Our target is a DUF192 domain-containing protein from Alphaproteobacteria, possibly just one domain of it.

Its sequence is: MLSVVGGLLLAVSTPQPLQAQGAPKFPTDSLTIVAAPDERHTFTVEVARTEDQRAWGLMYRRELARDHGMLFVYPRVRRVAMWMKNTFISLDMLFIGPDGRIRRIHRDAEPESRASIRSGKPVKAVLEVRAGTAARLGLEPGDRVRHPVFGGGG

The binder is a nanobody, and it starts as: QVQLVESGGGSVQAGGSLRLSCAASGQTLLIFAMGWFRQAPGKEREGVAALMIADSETYYADSVKGRFTVSLDNAKNTVYLQMNSLKPEDTALYYCAAQRGNGEPVLDPDDYNYWGQGTQVTVSA

The site combines a helical stretch, including the target's Glu51, Asp52, Ala55 and Trp56, with loops carrying Arg76, Arg78, Ala81, Trp83 and Arg118. Numbering runs sequentially along each chain, without an antibody scheme. All the structures and outcomes we discuss are predictions, with no binding measurements behind them.

## Gly103Tyr

We begin with Gly103Tyr in CDR3, where the glycine only grazes the target's Arg78 and Val80. Once this substitution is made, the binder is predicted to grip the target far more tightly than the starting design does.

The new ring rests against the target's Tyr74 and Arg78. The binder's Asn102 gains a hydrogen bond to Tyr74, and its residues 53 and 54 gain backbone hydrogen bonds to the target's Arg114, although its Glu104 loses some packing. Tyrosine probably fills unused space and restrains a flexible loop. This variant becomes the running best.

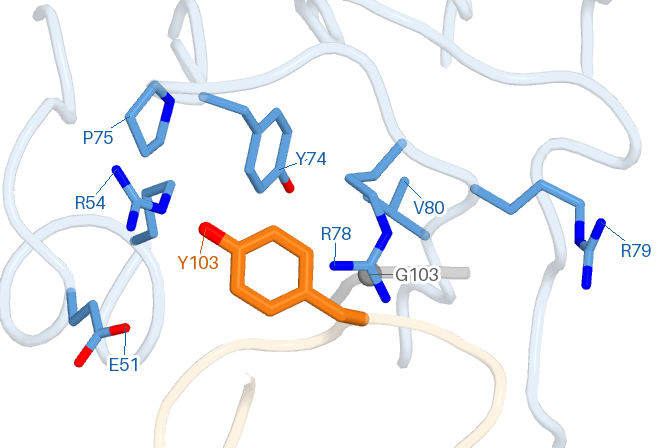
Gly103Tyr near the target's Tyr74, Arg78 and Val80, with the old side chain gray, the new one orange and target residues blue. The close-ups each come from a single predicted structure, whose polar contacts are dashed; the text goes by what most predictions agree on, which may be fewer bonds.

## Asn102Phe and Asn113Leu

Next we pair Asn102Phe with Asn113Leu in CDR3. Asn102 hydrogen-bonds to the target's Tyr74 and the backbone of Ala81, while Asn113 hydrogen-bonds to its Glu51. This variant is predicted to bind less strongly.

Phe102 merely leans on Ala81, and Leu113 finds no lasting partner. Neither side chain can replace an amide's hydrogen bonds, but we cannot divide the cost between them. We keep both asparagines.

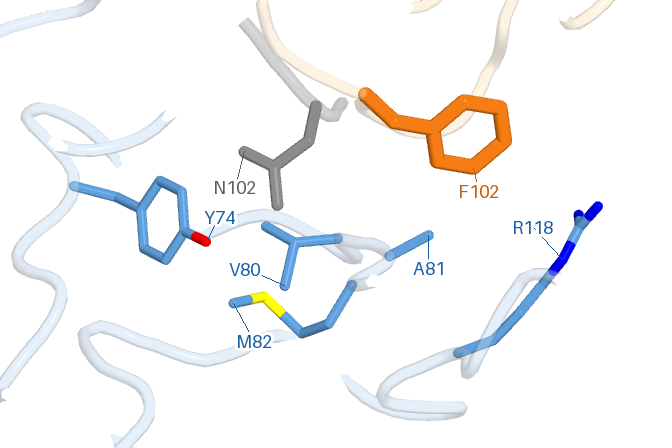
Asn102Phe beside the target's Tyr74, Ala81 and Met82.

## Ile53Val

Ile53Val shortens a CDR2 residue whose backbone hydrogen-bonds to the target's Arg114. Predicted binding remains comparable.

Valine keeps that bond, as we might expect when the contact needs no particular side chain. The running best stays as it is.

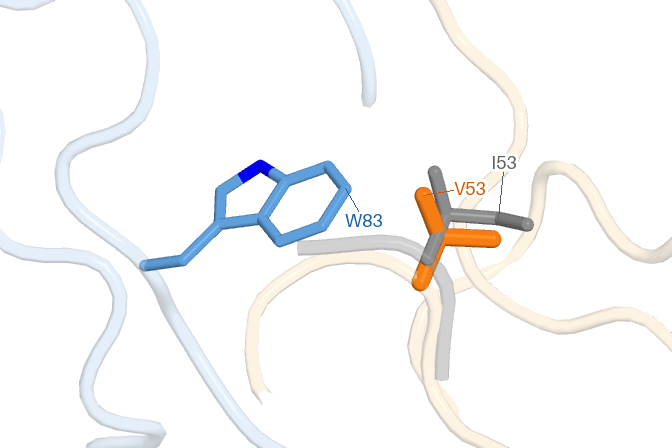
Ile53Val with the target's Trp83.

## Tyr59Lys and Asp111Arg

Now take Tyr59Lys in CDR2 with Asp111Arg in CDR3. The tyrosine hydrogen-bonds to the target's Arg118, and the aspartate forms salt bridges with its Arg76 and Arg78. Together, these substitutions are predicted to impair binding severely.

No reliable arrangement of the complex emerges, so we have no new contacts to read. Both substitutions put positive charge where the binder faces arginines, making repulsion a plausible cause. Neither is carried forward.

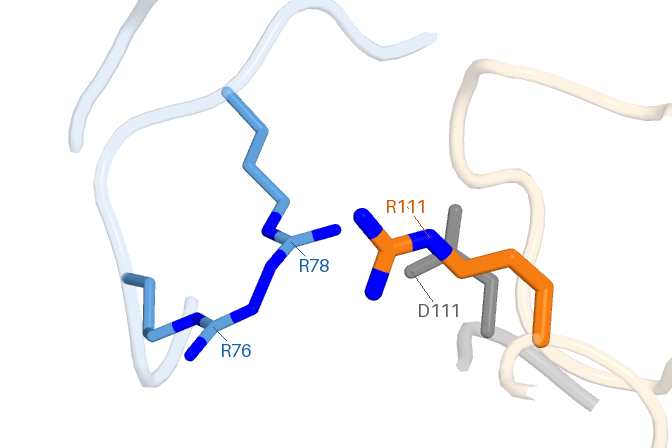
Asp111Arg with the target's Arg76 and Arg78.

## Leu29Phe and Phe32Asn

In CDR1 we combine Leu29Phe and Phe32Asn. Leu29 touches the target's Trp56 and makes a backbone hydrogen bond to Lys85, while Phe32 lies against its Ala81 and Trp83. With both changes, we expect a far looser grip than the running best has.

Phe29 keeps the leucine's contacts and adds the target's Met59. Asn32, however, leaves Trp83 and hardly reaches Ala81, and the CDR2 backbone bonds to Arg114 disappear. The lost ring at 32 is the likelier culprit, though this pair cannot establish that. We set it aside.

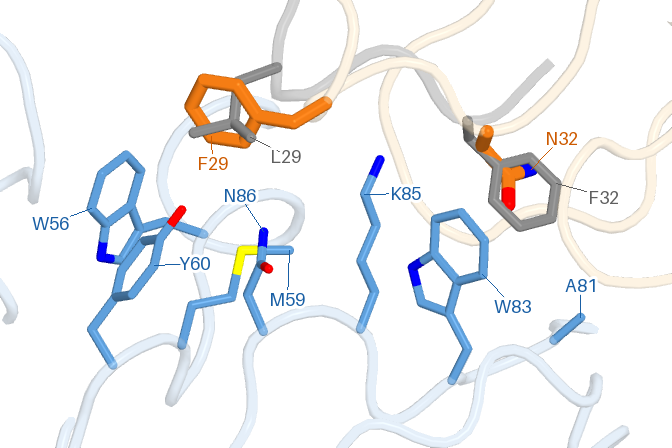
Leu29Phe and Phe32Asn among the target's Trp56, Met59, Ala81, Trp83 and Lys85.

## Ala54Thr

Ala54Thr enlarges a CDR2 residue that touches the target's Trp83 and bonds to Arg114 through its backbone. This variant is expected to bind about as strongly as the running best.

Threonine preserves both contacts and adds a hydrogen bond to the target's Ser116. Such a bond may do little more than replace one with water. Alanine stays.

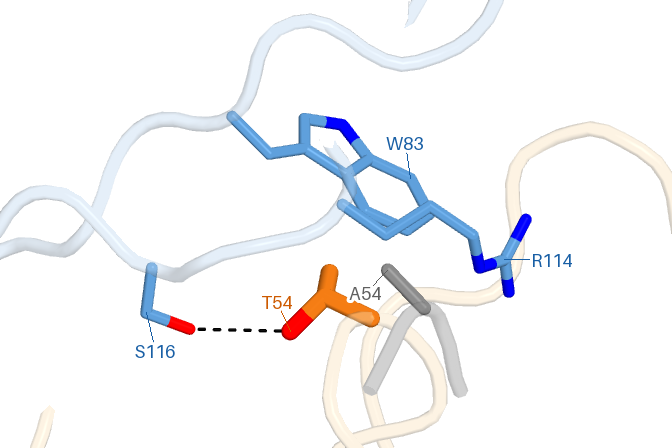
Ala54Thr beside the target's Trp83, Arg114 and Ser116.

## Asn102Asp

With Asn102Asp we put a carboxylate in place of the amide that bonds to the target's Tyr74 and Ala81 backbone. Predicted binding deteriorates sharply.

Aspartate keeps the Tyr74 bond and the backbone pairing with Ala81, and even gains a salt bridge to the target's Arg54. It loses the side-chain bond to Ala81. Perhaps a partly buried negative charge, close to the target's backbone, costs more than the salt bridge repays. We retain asparagine.

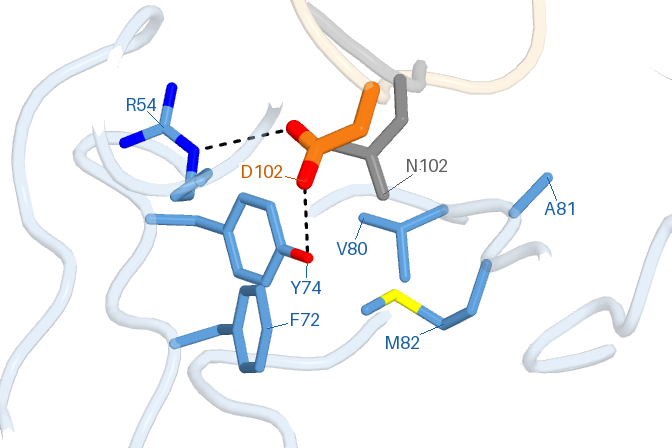
Asn102Asp among the target's Arg54, Tyr74 and Ala81.

## Ile31Arg

Ile31Arg changes a CDR1 residue that only brushes the target's Trp83. In this binder, the substitution is predicted to impair binding greatly.

Arginine also just brushes Trp83, but its neighbors suffer. The binder's Leu29 loses its bond to the target's Lys85, and Leu30 comes away from the target's Ala55 and Trp56. Position 31 may therefore help shape the loop, a job poorly suited to a long, charged side chain. Isoleucine remains.

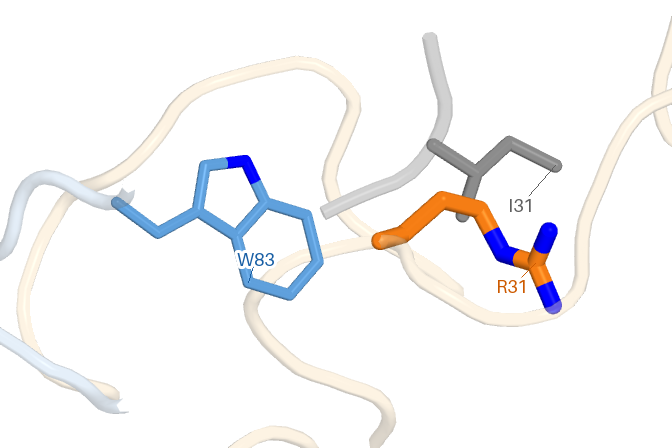
Ile31Arg near the target's Trp83.

## Phe32Thr

Phe32Thr removes the ring lying against the target's Ala81 and Trp83, this time with no accompanying change. We expect the binder to hold the target far more loosely.

Threonine makes no persistent contact, and the CDR2 bonds to the target's Arg114 vanish again. Both smaller, polar replacements fit the idea that this patch needs a large hydrophobic side chain. We keep Phe32.

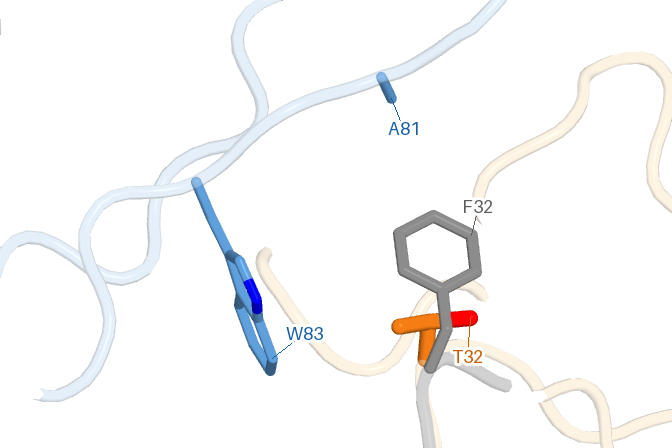
Phe32Thr opposite the target's Ala81 and Trp83.

## Leu30Trp and Asp111Trp

Here we introduce Leu30Trp and Asp111Trp. The leucine sits against the target's Ala55 and Trp56, and the aspartate pairs with its Arg76 and Arg78. This variant is expected to bind less strongly.

Trp30 retains only Ala55, Trp111 lies against the arginines without salt bridges, and the binder settles into a different position. Crowding at 30, lost charge pairing at 111, or both could be responsible. The running best is unchanged.

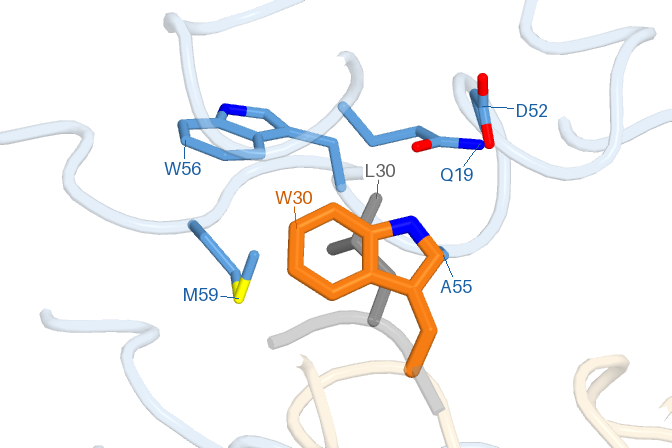
Leu30Trp near the target's Ala55, Trp56 and Met59.

## Leu29Met

Leu29Met alters the residue that touches the target's Trp56 and bonds through its backbone to Lys85. Modelled binding stays comparable.

Methionine, another flexible hydrophobic residue, keeps both contacts. The CDR2 bonds to the target's Arg114 drop out, which suggests that they are dispensable. We stay with leucine.

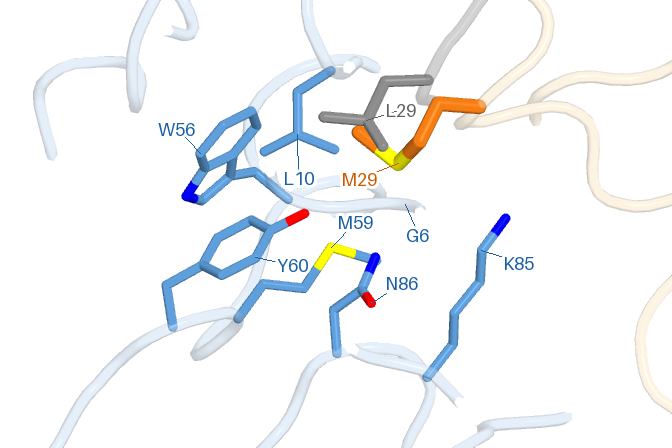
Leu29Met with the target's Trp56, Met59 and Lys85.

## Leu29Asp and Ile31Val

Now Leu29Asp accompanies Ile31Val. Again, Leu29 contacts the target's Trp56 and Lys85, while Ile31 skims its Trp83. The pair has essentially no effect on predicted binding.

Asp29 gives up Trp56 but keeps the backbone bond to Lys85, so the side chain here seems to matter little. Val31 still skims Trp83 and, being branched and hydrophobic, may support the loop as isoleucine does. Neither is adopted.

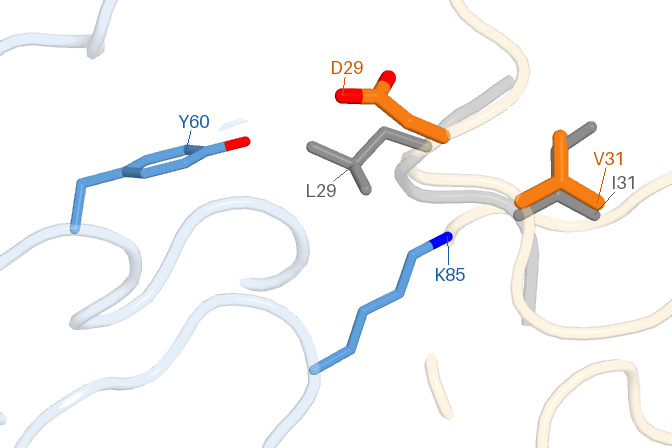
Leu29Asp and Ile31Val with the target's Tyr60 and Lys85, the old binder overlaid on the new pose.

## Leu29Asn and Leu30Lys

Leu29Asn and Leu30Lys replace adjacent leucines, both touching the target's Trp56, with Leu30 also reaching its Ala55. Once they are made, the binder should grip more loosely than the running best, according to the prediction.

Asn29 keeps only the backbone bond to the target's Lys85, and Lys30 touches Trp56 but loses Ala55. Because aspartate was tolerated at 29, suspicion falls on lysine, which brings charge to a hydrophobic patch. Both leucines stay.

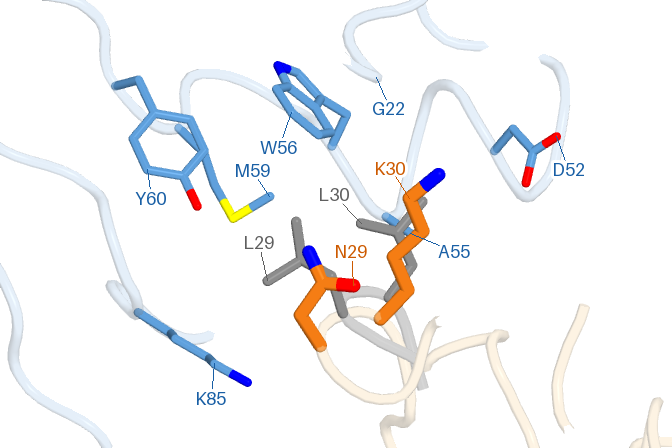
Leu29Asn and Leu30Lys near the target's Ala55, Trp56 and Lys85.

## Ala54Gly and Arg100Leu

We next combine Ala54Gly in CDR2 with Arg100Leu in CDR3. The alanine contacts the target's Trp83 and Arg114, and the arginine forms a salt bridge with its Asp52. This variant is predicted to bind more strongly.

Gly54 has only faint contact with its former partners, and Leu100 just grazes the target's Asp52 and Ala55. The binder's Asp55 gains a hydrogen bond to the backbone of the target's Ser116, but that also appeared with Ile53Val, without benefit. The contacts do not explain the gain, and we cannot credit either substitution alone. Both enter the new running best.

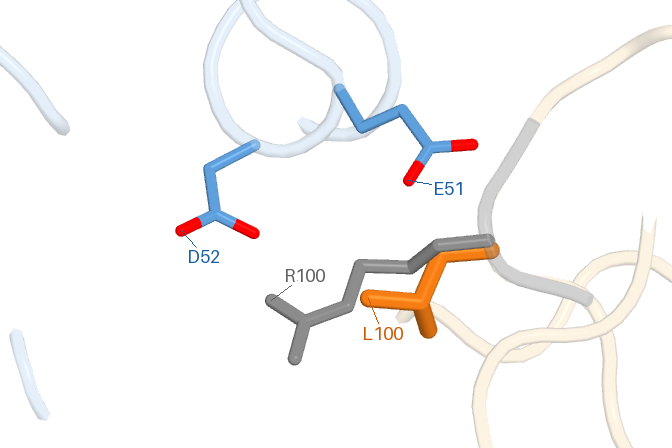
Arg100Leu beside the target's Glu51 and Asp52.

## Asn102Gln

Asn102Gln lengthens the side chain that bonds to the target's Tyr74 and Ala81. Computed binding remains comparable to the new running best.

Glutamine retains only the backbone pairing with Ala81, so asparagine's side-chain bonds appear not to be essential. Across our variants, the common thread may be that a neutral, polar residue fits here better than a charged or aromatic one. We keep asparagine.

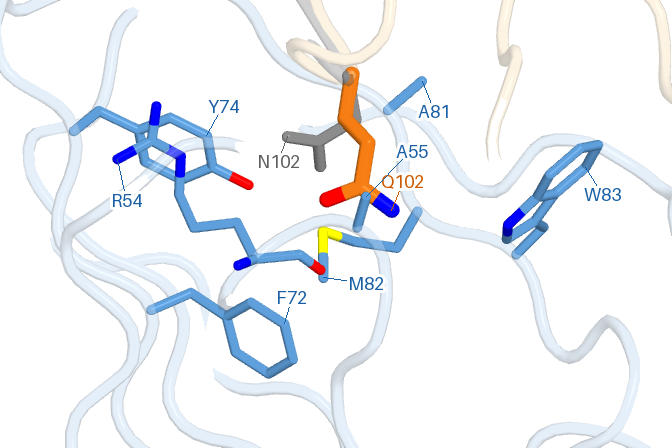
Asn102Gln among the target's Tyr74, Ala81 and Met82.

## Leu30Val

Leu30Val shortens a side chain that now touches the target's Ala55, Trp56 and Met59. The substitution is predicted to impair binding.

Valine reaches only Ala55. Like tryptophan and lysine, it covers less of this patch, suggesting that leucine's length and shape matter along with its hydrophobicity. Leu30 stays.

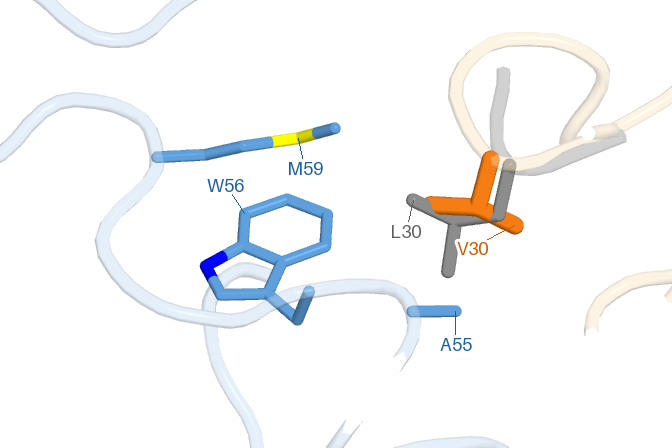
Leu30Val facing the target's Ala55, Trp56 and Met59.

## Gln99Thr

Gln99Thr changes a CDR3 residue with no consistent target contact. With it, the binder is expected to grip more tightly than the running best does.

Threonine makes only light contact with the target's Glu51, while the binder's Glu104 regains contact with the target's Ala81. The branched side chain may help position CDR3, though the contacts alone do not settle this. We carry it forward.

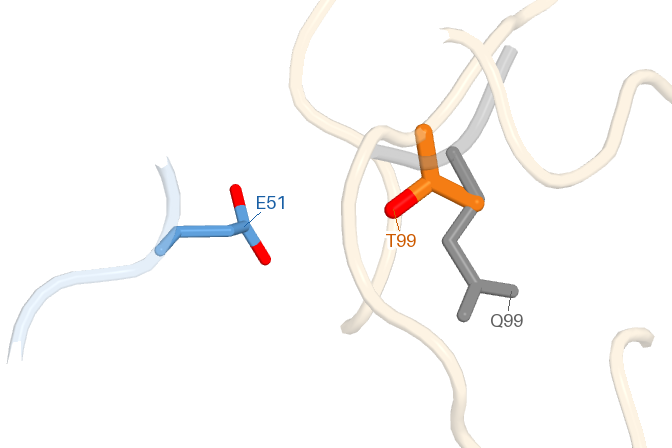
Gln99Thr near the target's Glu51.

## What this target wants

The best design overall carries Ala54Gly, Gln99Thr, Arg100Leu and Gly103Tyr. It has a confidently modelled interface and is predicted to bind far more strongly than the starting nanobody.

Its sequence is: QVQLVESGGGSVQAGGSLRLSCAASGQTLLIFAMGWFRQAPGKEREGVAALMIGDSETYYADSVKGRFTVSLDNAKNTVYLQMNSLKPEDTALYYCAATLGNYEPVLDPDDYNYWGQGTQVTVSA

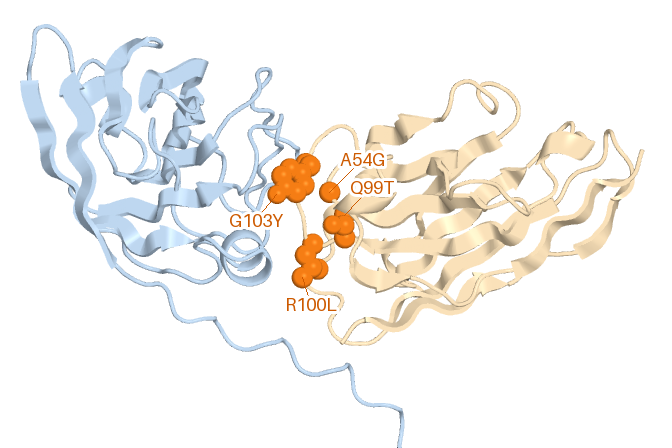
The final complex, with the target pale blue, the binder pale orange and side chains that differ from the start as orange spheres.

The predictions favor three hydrophobic or aromatic anchors on the binder: Leu30 against the target's Ala55, Trp56 and Met59, Phe32 against its Ala81 and Trp83, and Tyr103 against its Tyr74 and Arg78. They favor a neutral amide at binder position 102, whose backbone pairs with the target's Ala81, and a branched hydrophobic residue at 31.

Around these, the modelled interface sets acids against arginines: the binder's Asp111 meets the target's Arg76 and Arg78, and its Glu104, which was never varied, meets Arg118. The binder's Leu100, Gly101 and Asn113 gather around the target's Glu51. Threonine is favored at binder position 99, and Gly54 with Leu100 as a pair, while positions 29 and 53 tolerate some change.

The predictions argue against shrinking the binder's residues 30 or 32, placing arginine at 31 or aspartate at 102, and facing the target's arginines with positive charge. And an extra hydrogen bond or salt bridge is, by itself, no assurance of stronger predicted binding.